Student: The target is a putative TonB-dependent receptor from Klebsiella, and the sequence used, which may be one domain of it, is: MGRLDTNRIIDAISGMGGVRGDFNTGAISHKVNLGYAAQVHTDATAWRMSARNPTTNIYDNHDVAMPDNAYFGGNYHDPLVTSRSRTQGWLLSDTLGFFNDKVLFTAAARHQKVVVRNYSNATGLEDTSSRYTQSRWMPTFGLVYKPWEQLSLYANHTEALQPGSVAPTTAANAGQSTGIAHSKQDEVGVKIDYGTIGGSLALFEIKKPNAISDTAGNYGLDGEQRNRGRRDERLWRADAGTAS
The starting binder, a minibinder of 64 residues, is: MDIYRQAFIYFQLTPDIELLGKLMRLRLKALIADDDDEEELQQEFQELQQEFQQEYGQFFFIIF

Here is the predicted structure of the unmutated complex.
């Protein structure tokens, strides 16, 4: 039985800033936000693998050294950076309140740019053929309706642009980021609050690219030049609690 | 405490659609919360904040 050892170091640095405002236009309330955010995510991955386990005696089971490593992906003790992603963008949002905030509507626009770079774990040099860049304007909407004190209804739509997952060590492109995923979520929900008893229920659907291996062993996102179909994922979640 | 405004910080930074959806839901709940809801919302926000820090590390605020 062989052994695979993996060393993966992940670093992330983020920053943001912005301005906020509250004001009214007549009977309509506004909560406005404008912001800019940026994030750098760095992954350093290396691996090593033994050719086979040493033979052990069942009666003399101590002092068994680890098998010599025969196969290598980078320097296990000092992994080089294998992927780096930068995500940056603007967000402008306005939450409008109607009828003394009985109806609240949020409209927001995000402009995100994502850059993914991949590097050789042997040389540290960038593989420019596997660089991914995408920018996109993405809407976000939210609606809250409170027909009476004990009942709140809500719905939202949001979208995200994110770096794809890092390929596992069993893939031909191990340690490399798999592109850029554009994902969407729709949600509806209800909240009830009766004194000592309350709860909430949300039903949601997430659509995102699936990550799969191709026939060459490369791990990639659906819709990323790999000729794989996009698979929509739907997740259903119920949140319930006791109001106190 | 202004959970609606505090969650905005993470809403801007979150690249993951699942965490973003949870943050959007939290922001909507905060818009209609009363004083009795505030402790529950704060706990939910702290759980999301911890999830963000596990996935994306520590971040720095830069005020323009």
């Amino acid at each position: 039985m062989g052994r695979l050892d993996t060393n993966r170091i992940i670093d992330a640095i983020s920053g943001m800033g912005g301005v906020r405002g509250d004001f009214n236009t007549g009977a309509i309330s506004h909560k406005v936000n404008l912001g800019y955010a940026a994030q750098v995510h760095t992954d350093a991955t290396a691996w090593r693998m033994s050719a086979r386990n040493p033979t052990t005696n069942i009666y003399d089971n101590h002092d068994v050294a680890m098998p010599d490593n025969a196969y290598f992906g980078g320097n296990y003790h000092d992994p080089l950076v294998t992927s780096r992603s930068r995500t940056q963008g603007w967000l402008l949002s306005d939450t409008l309140g109607f009828f003394n905030d009985k109806v609240l509507f949020t409209a927001a626009a995000r402009h995100q740019k994502v850059v993914v770079r991949n590097y050789s774990n042997a040389t540290g040099l960038e593989d420019t053929s596997s660089r991914y860049t995408q920018s996109r304007w993405m809407p976000t909407f939210g609606l809250v309706y409170k027909p009476w004190e004990q009942l709140s209804l809500y719905a939202n739509h949001t979208e995200a642009l994110q770096p794809g997952s890092v390929a596992p060590t069993t893939a031909a492109n191990a340690g490399q980021s798999t592109g850029i995923a554009h994902s969407k979520q729709d949600e509806v929900g209800v909240k009830i609050d009766y004194g000592t008893i309350g709860g909430s229920l949300a039903l949601f659907e997430i659509k995102k690219p699936n990550a799969i291996s191709d026939t060459a062993g490369n791990y990639g996102l659906d819709g990323e030049q790999r000729n794989r179909g996009r698979r929509d994922e739907r997740l259903w979640r119920a949140d319930a609690g006791t109001a106190s | 405490m202004d959970i609606y405004r505090q969650a905005f910080i993470y809403f801007q930074l979150t690249p993951d659609i699942e965490l973003l959806g949870k943050l959007m839901r939290l922001r909507l709940k905060a818009l209609i919360a009363d004083d009795d809801d505030e402790e529950e919302l704060q706990q939910e926000f702290q759980e999301l904040q911890q999830e963000f820090q596990q996935e994306y590390g520590q971040f720095f605020f830069i005020i323009f």
Every structure and every binding outcome discussed here is computed by a model; none has been measured. The first mutant takes the starting binder as the reference and carries Q58F, in the binder's C-terminal strand. What does Gln58 do before the change, and what follows?

Tutor: Gln58 only grazes the target's Ala12, Ile13 and Ser14. With Q58F, the modelled interface stays level, so the reference keeps Gln58. Phe58 makes equally light contact with the target's Ala12 and Ser14. The larger aromatic ring probably adds little because it finds no substantial new surface to cover.

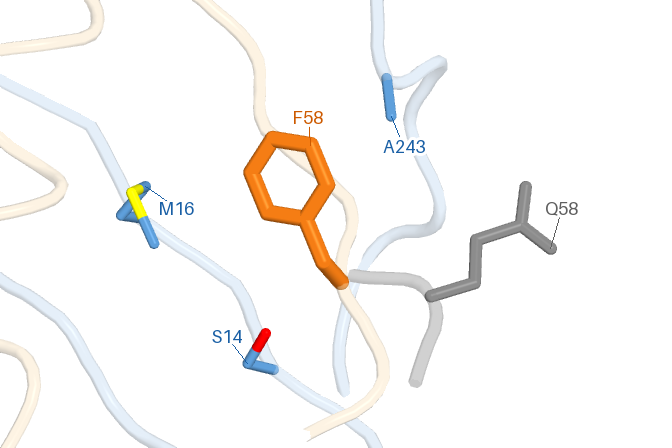
Close-up of Q58F, with the old side chain in gray, the new one in orange and the target's Ser14, Met16 and Ala243 in blue. The close-ups each come from a single predicted structure, whose polar contacts are dashed; the text counts only contacts that most of the models share.

Student: Next is K29F, on the binder's second helix. What is Lys29 touching?

Tutor: Very little: it brushes the target's Ser200. In this mutant the modelled interface improves, and Phe29 joins the reference. The new ring rests against the target's Tyr154, Lys191 and Ser200, while the binder's neighboring Arg25 gains hydrogen bonds to Tyr154 and Ser200. A likely reason is that an aromatic side chain can cover this patch, Tyr154 included, better than the lysine did.

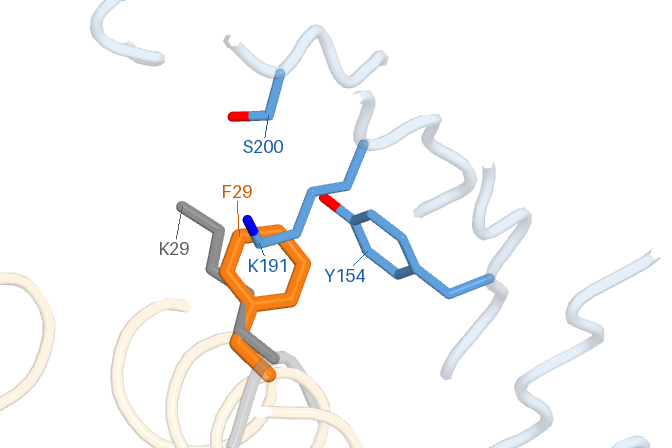
Close-up of K29F with the target's Tyr154, Lys191 and Ser200.

Student: Staying on the second helix, the next mutant has L20H. What would the histidine replace?

Tutor: It replaces a leucine that lies against the target's Arg110 and Ala160. The modelled interface is essentially unchanged, and Leu20 stays in the reference. His20 hydrogen-bonds to the target's Arg110 and Thr158 and also sits against Thr158. Elsewhere, the binder's Arg27 gains a hydrogen bond to Ser93, while Met24 loses its packing against Thr106. It looks like an even trade, with polar contacts standing in for nonpolar ones.

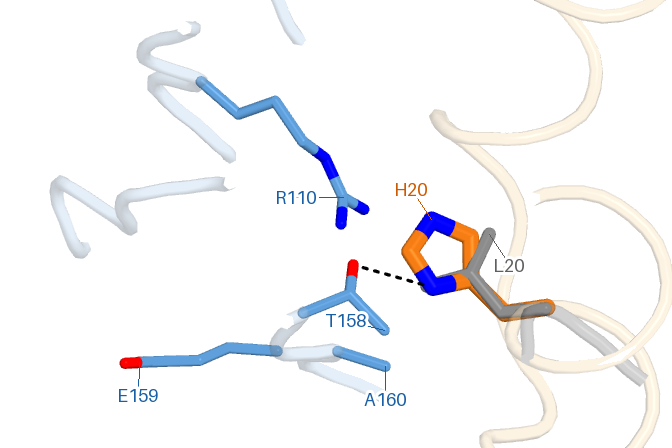
Close-up of L20H with the target's Arg110, Thr158, Glu159 and Ala160.

Student: Now D34R, in the loop between the second and third helices. What surrounds Asp34?

Tutor: The target's Asp193 is close by, so two negative charges face each other. Here the modelled interface improves, and Arg34 is carried forward. Arg34 itself only skims the target's Glu149 and Asp193, but its positive charge suits both, which probably helps. There are changes farther off too: the binder's Leu13, Gln58 and Phe60 gain backbone hydrogen bonds, to the target's Arg110, Ala12 and Met16 respectively, and Met24 loses its contact with Thr106.

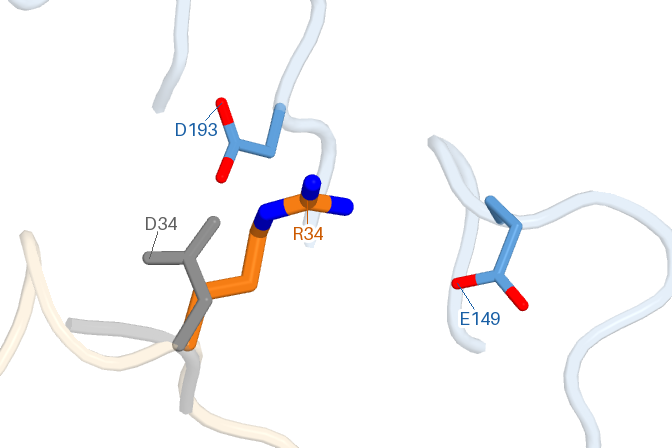
Close-up of D34R with the target's Glu149 and Asp193.

Student: The following mutant combines R5I + K22F + E40I + F61Y, spread over all three helices and the strand. What do those four residues do beforehand?

Tutor: In the reference, Arg5 lies along the target's Arg20, Lys22 just reaches Arg231, Glu40 forms a salt bridge with Arg237, and Phe61 rests on Met16. With all four mutations, the modelled interface deteriorates sharply, and none is kept. The model no longer places the binder with confidence, so there are no new contacts to interpret. Three charged side chains become nonpolar, and the lost Glu40 salt bridge may contribute, but the four effects can't be separated.

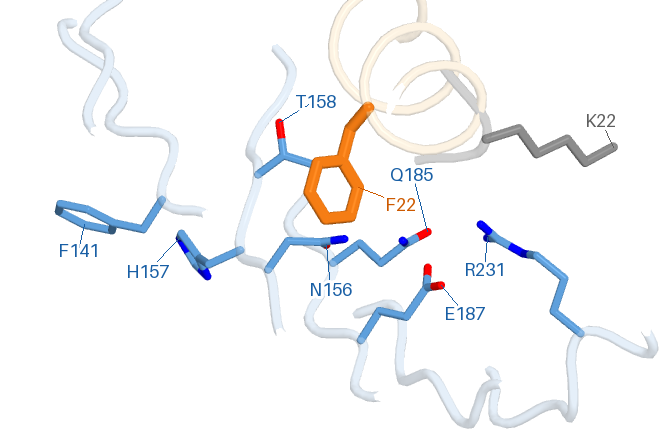
Close-up of K22F, with the mutant laid onto the earlier design's pose and the target's Phe141, Asn156, His157, Thr158, Gln185, Glu187 and Arg231 drawn.

Student: What about F61P alone? Proline in a strand sounds drastic.

Tutor: Phe61 sits against the target's Met16, and proline can't offer the same nonpolar bulk. Even so, the modelled interface holds about where it was, and the reference retains Phe61. Pro61 has no lasting contact with the target. The binder also loses backbone hydrogen bonds from Leu13 to Arg110 and from Gln58 to Ala12, along with Ile32's packing on Lys191. The contacts don't explain why so many losses cost so little.

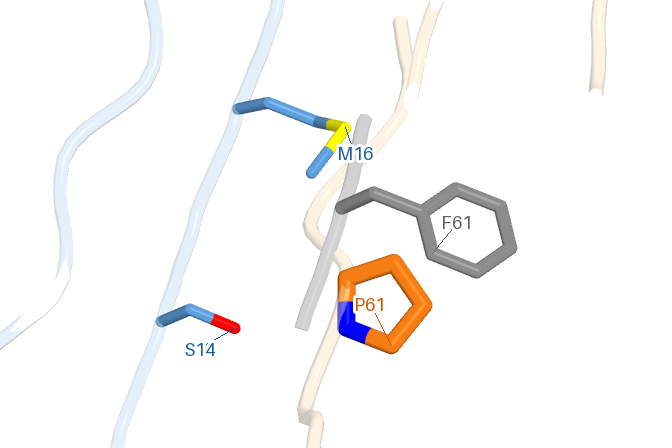
Close-up of F61P with the target's Ser14 and Met16.

Student: Another combination: Y4F + Q12E + I32R + I63L. Where do these residues sit?

Tutor: Tyr4 and Gln12 are on the first helix, Ile32 is at the end of the second, and Ile63 is in the strand. Tyr4 lightly touches the target's Lys31. Gln12 packs on Gly35 and Leu91 and hydrogen-bonds to the backbone of Tyr36. Ile32 lies against Lys146 and Lys191, and Ile63 brushes Gly18. For this mutant, the modelled interface deteriorates by a wide margin, and the reference stands. The binder settles into a different pose, where Glu12 hydrogen-bonds to the target's Gln39 and the other three new side chains have no stable contact. One plausible contributor is I32R, which brings a positive charge toward two lysines, though the set doesn't isolate it.

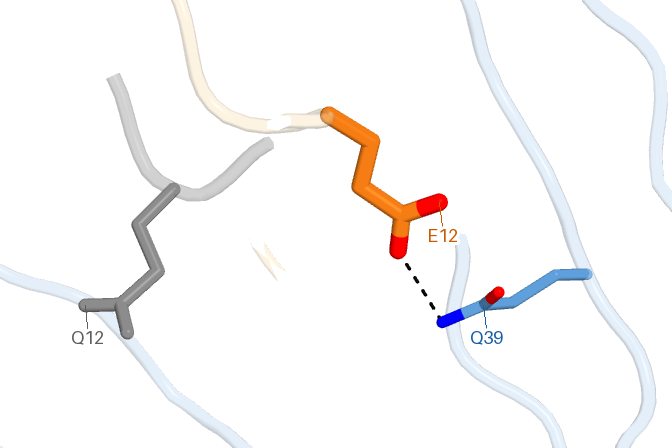
Close-up of Q12E, with the old binder laid onto the new pose and the target's Gln39 drawn.

Student: Then a single mutation in the strand, F59M. What is Phe59's role?

Tutor: It packs against the target's Ser14. The modelled interface barely shifts, so Phe59 remains. Met59 covers the same serine, which fits one sizeable nonpolar side chain replacing another. Elsewhere, the binder's Glu40 comes near the target's Glu233, an unfavorable pairing of like charges, and Leu13 loses its backbone hydrogen bond to Arg110.

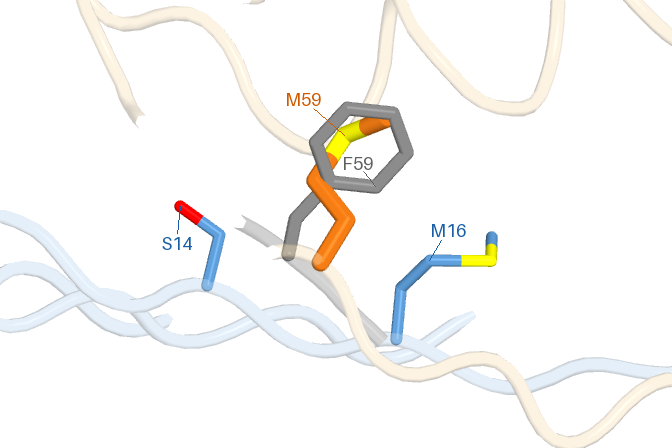
Close-up of F59M with the target's Ser14 and Met16.

Student: The next mutant pairs R27Y on the second helix with D37E on the third. What are the old contacts?

Tutor: Arg27 lightly touches the target's Asn33, Ser93 and Thr95. Asp37 has a salt bridge with Arg237 but sits near the like-charged Asp193. Together, the two mutations give a modelled interface that improves, and both enter the reference. Tyr27 hydrogen-bonds to the target's Thr95. Glu37 forms its salt bridge with Lys191 instead, while still lying close to Asp193. The binder's Leu20, Met24 and Leu28 also gain packing, on Arg110, Thr106 and Gly142. The new polar contacts may help, but the credit is shared between the two.

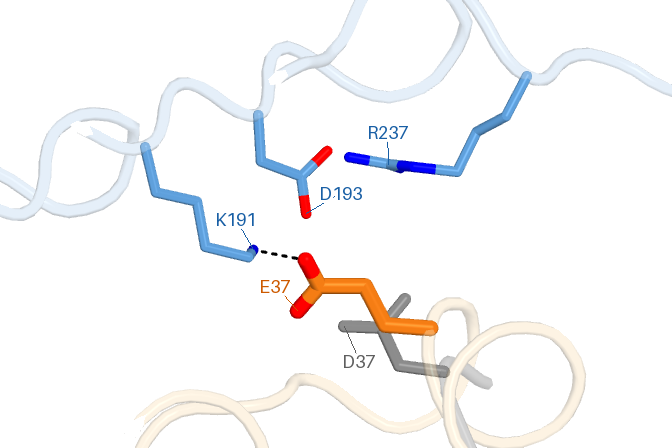
Close-up of D37E with the target's Lys191, Asp193 and Arg237.

Student: Now F59M returns, joined by Y56K near the end of the third helix. What does Tyr56 contribute?

Tutor: Tyr56 rests on the target's Gln39, and Phe59 still covers Ser14. With both replaced, the modelled interface deteriorates, and neither mutation is kept. Lys56 makes a backbone hydrogen bond to the target's Gln39, but its side chain has no packing there. Met59 only lightly touches Ser14 and Met16. The binder's Gln12 gains contacts with Tyr36 and Ala37, while Ile17 and Ile62 lose backbone hydrogen bonds to Gln162 and Gly18. Since F59M alone was neutral in an earlier reference, losing the aromatic ring at 56 is the likelier cause, though not a proven one.

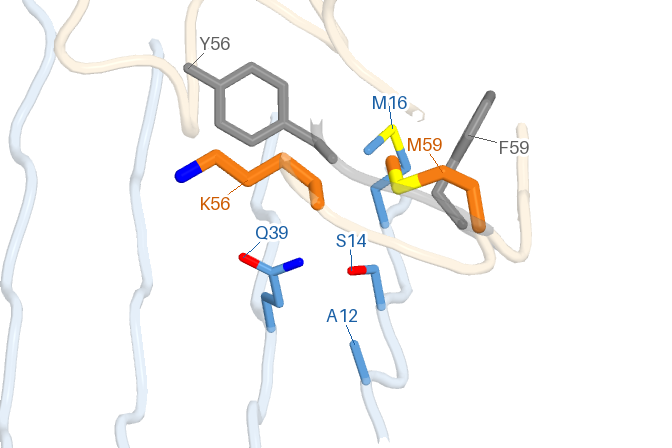
Close-up of Y56K + F59M with the target's Ala12, Ser14, Met16 and Gln39.

Student: The next mutant has F8M + Q12F + M24F + Q58F. What do the four old residues touch?

Tutor: On the first helix, Phe8 packs on the target's Asn33, Leu91 and Ser93, and Gln12 on Leu91. On the second, Met24 lies against Thr106, Thr140, Asn156 and Thr158. In the strand, Gln58 shares a backbone hydrogen bond with Ser14. The modelled interface improves, and all four mutations are carried forward. Met8 keeps only Asn33, but Phe12 spreads over Met16, Asn33, Leu34, Gly35 and Leu91, and Phe24 adds Phe141 and Gly142 to Met24's contacts. Phe58 keeps the backbone bond. Greater aromatic coverage at 12 and 24 is a reasonable explanation, but no single mutation can claim the gain.

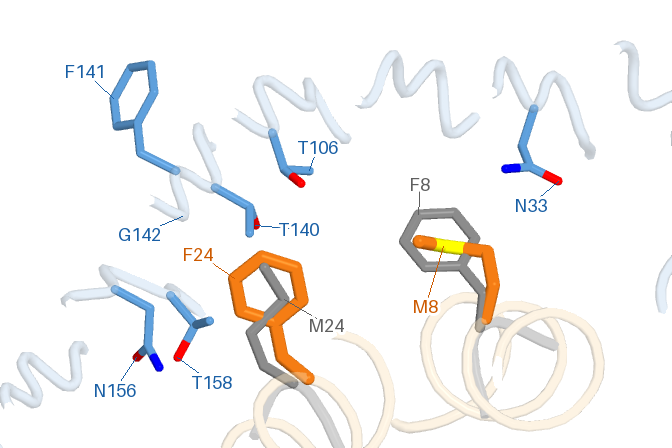
Close-up of M24F and F8M with the target's Asn33, Thr106, Thr140, Phe141, Gly142, Asn156 and Thr158.

Student: Then L13A + L20Q + I32V + D36S. Three of these make a nonpolar side chain smaller or polar. What is there to lose?

Tutor: Leu13 packs on the target's Gly15 and Met16 and makes a backbone hydrogen bond to Gln39. Leu20 touches Arg110 and Ala160, Ile32 lies on Val144 and Lys146, and Asp36, at the start of the third helix, sits near the like-charged Asp193. The modelled interface improves again, and the reference takes on all four. Ala13 only grazes Ala37 and Gln39, and Gln20 keeps Ala160. Val32 holds the old contacts and adds Leu104. Ser36 hydrogen-bonds to Asp193, with a backbone hydrogen bond to Arg237 as well. The binder's Arg34 now packs on Glu149 and hydrogen-bonds to the backbone of Asp193. Removing a negative charge beside Asp193 probably helps, but the other three changes may matter too.

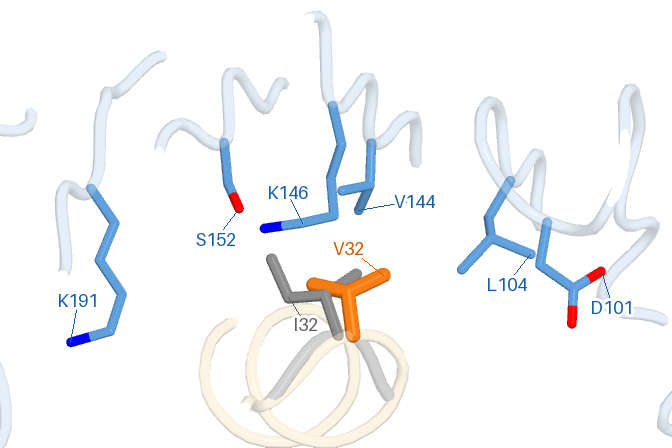
Close-up of I32V with the target's Asp101, Leu104, Val144, Lys146, Ser152 and Lys191.

Student: A cluster comes next: F11Y + F12M + A13Y on the first helix, and P15H in the loop after it. What is at stake?

Tutor: Phe11 packs on the target's Thr140 and Thr158. Phe12 covers Met16, Gly35, Tyr36, Ala37, Trp90 and Leu91. Both also make backbone hydrogen bonds to Arg110. Ala13 brushes Ala37 and Gln39, and Pro15 sits on Gln39. In this mutant the modelled interface deteriorates, and the reference is unchanged. Tyr11 does gain hydrogen bonds to Thr140 and Thr158, Tyr13 packs on Ser14, Met16 and Ala37, and His15 reaches Thr87 and Gln112. Met12, however, packs only on Asn33 and Leu91, and the binder's Asp16 loses its hydrogen bond to Gln162. Phe12's lost coverage may outweigh the gains, though the four mutations can't be told apart.

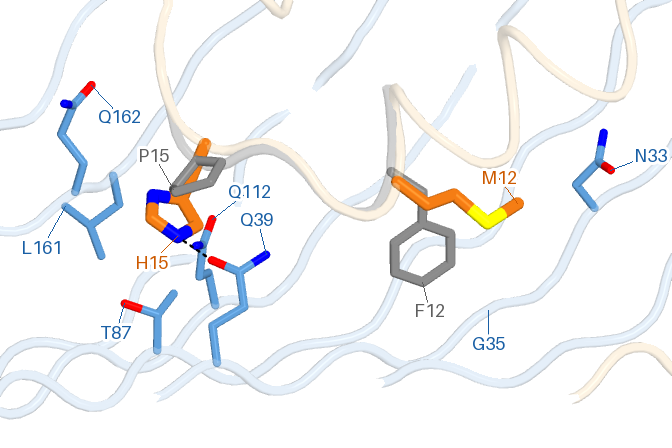
Close-up of F12M and P15H with the target's Asn33, Gly35, Gln39, Thr87, Gln112, Leu161 and Gln162.

Student: What about K22L + E40R, on the second and third helices?

Tutor: Lys22 only skims the target's Arg231, a like charge. Glu40 packs beside Asp239, another like-charged pair. Despite that, the modelled interface comes out even, and both old residues stay. Leu22 packs on Arg231, and Arg40 forms a salt bridge with Glu233 and rests on Trp236. Against that, the binder's Arg34 loses its salt bridge with Asp193, and Glu37 its packing on Lys191. The gains and losses probably offset each other.

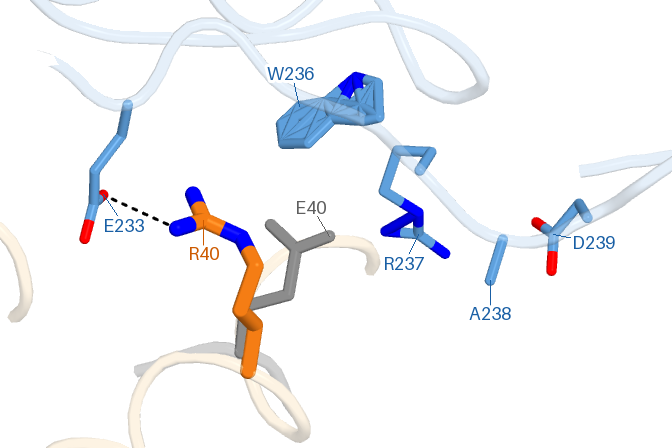
Close-up of E40R with the target's Glu233, Trp236, Arg237, Ala238 and Asp239.

Student: And Y56W, back at position 56?

Tutor: Tyr56 packs on the target's Gln39 and makes a backbone hydrogen bond to Ser14. The modelled interface is no different in any meaningful way, so Tyr56 stays. Trp56 keeps both contacts, which fits one large aromatic side chain standing in for another.

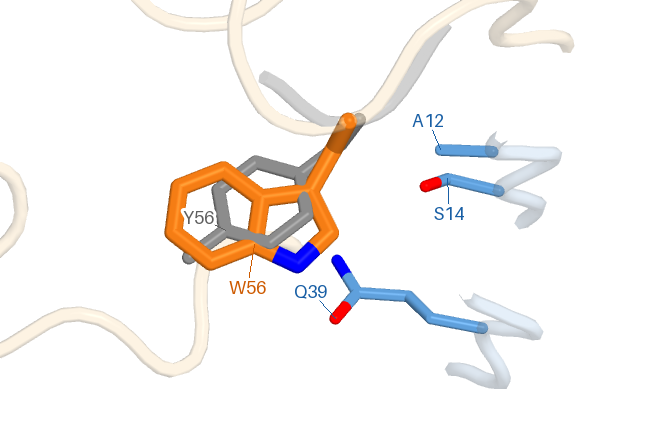
Close-up of Y56W with the target's Ala12, Ser14 and Gln39.

Student: Which binder is the overall best, then?

Tutor: It is the mutant that brought in L13A + L20Q + I32V + D36S, on top of the mutations kept before it. Its modelled interface is far better than the starting binder's, and the model places it with confidence. The sequence is: MDIYRQAMIYFFATPDIELQGKLFRLYLFALVARDSEEEELQQEFQELQQEFQQEYGFFFFIIF

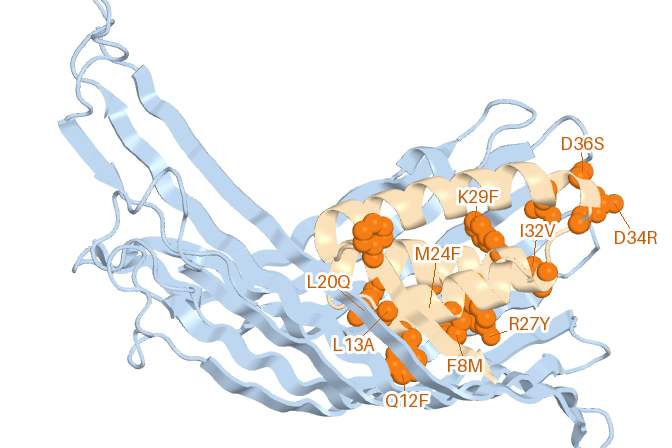
The whole final complex, with the target in pale blue, the binder in pale orange and the side chains that differ from the start as orange spheres.

Student: So what does this target want from a binder?

Tutor: The predictions favor a broad nonpolar face framed by well-placed charges. The clearest single lessons are on the binder's second helix and the loop after it: an aromatic at 29, against the target's Tyr154 and Lys191, and a positive charge at 34, near Glu149 and Asp193. Phenylalanines at 12 and 24 cover a wide area and are favored, but they arrived together with other mutations. Position 56 seems to want a large aromatic, Tyr or Trp, while Lys appears only in a losing pair. At 32, Ile or Val suits the surface, and Arg, beside the target's lysines, is a risk seen only in a losing set.

Around Asp193, the predictions favor Ser over Asp at 36 and Glu at 37, where it can pair with Lys191, though both came in groups. The binder's C-terminal strand pairs through its backbone with the target's strand from Ser14 to Arg20, and single side-chain changes at 58, 59 and 61 make little difference. Position 20 also tolerates a change to His. What to avoid is extra negative charge facing Asp193, positive charge facing the lysines, and, more tentatively, stripping several charged residues from the rim at once.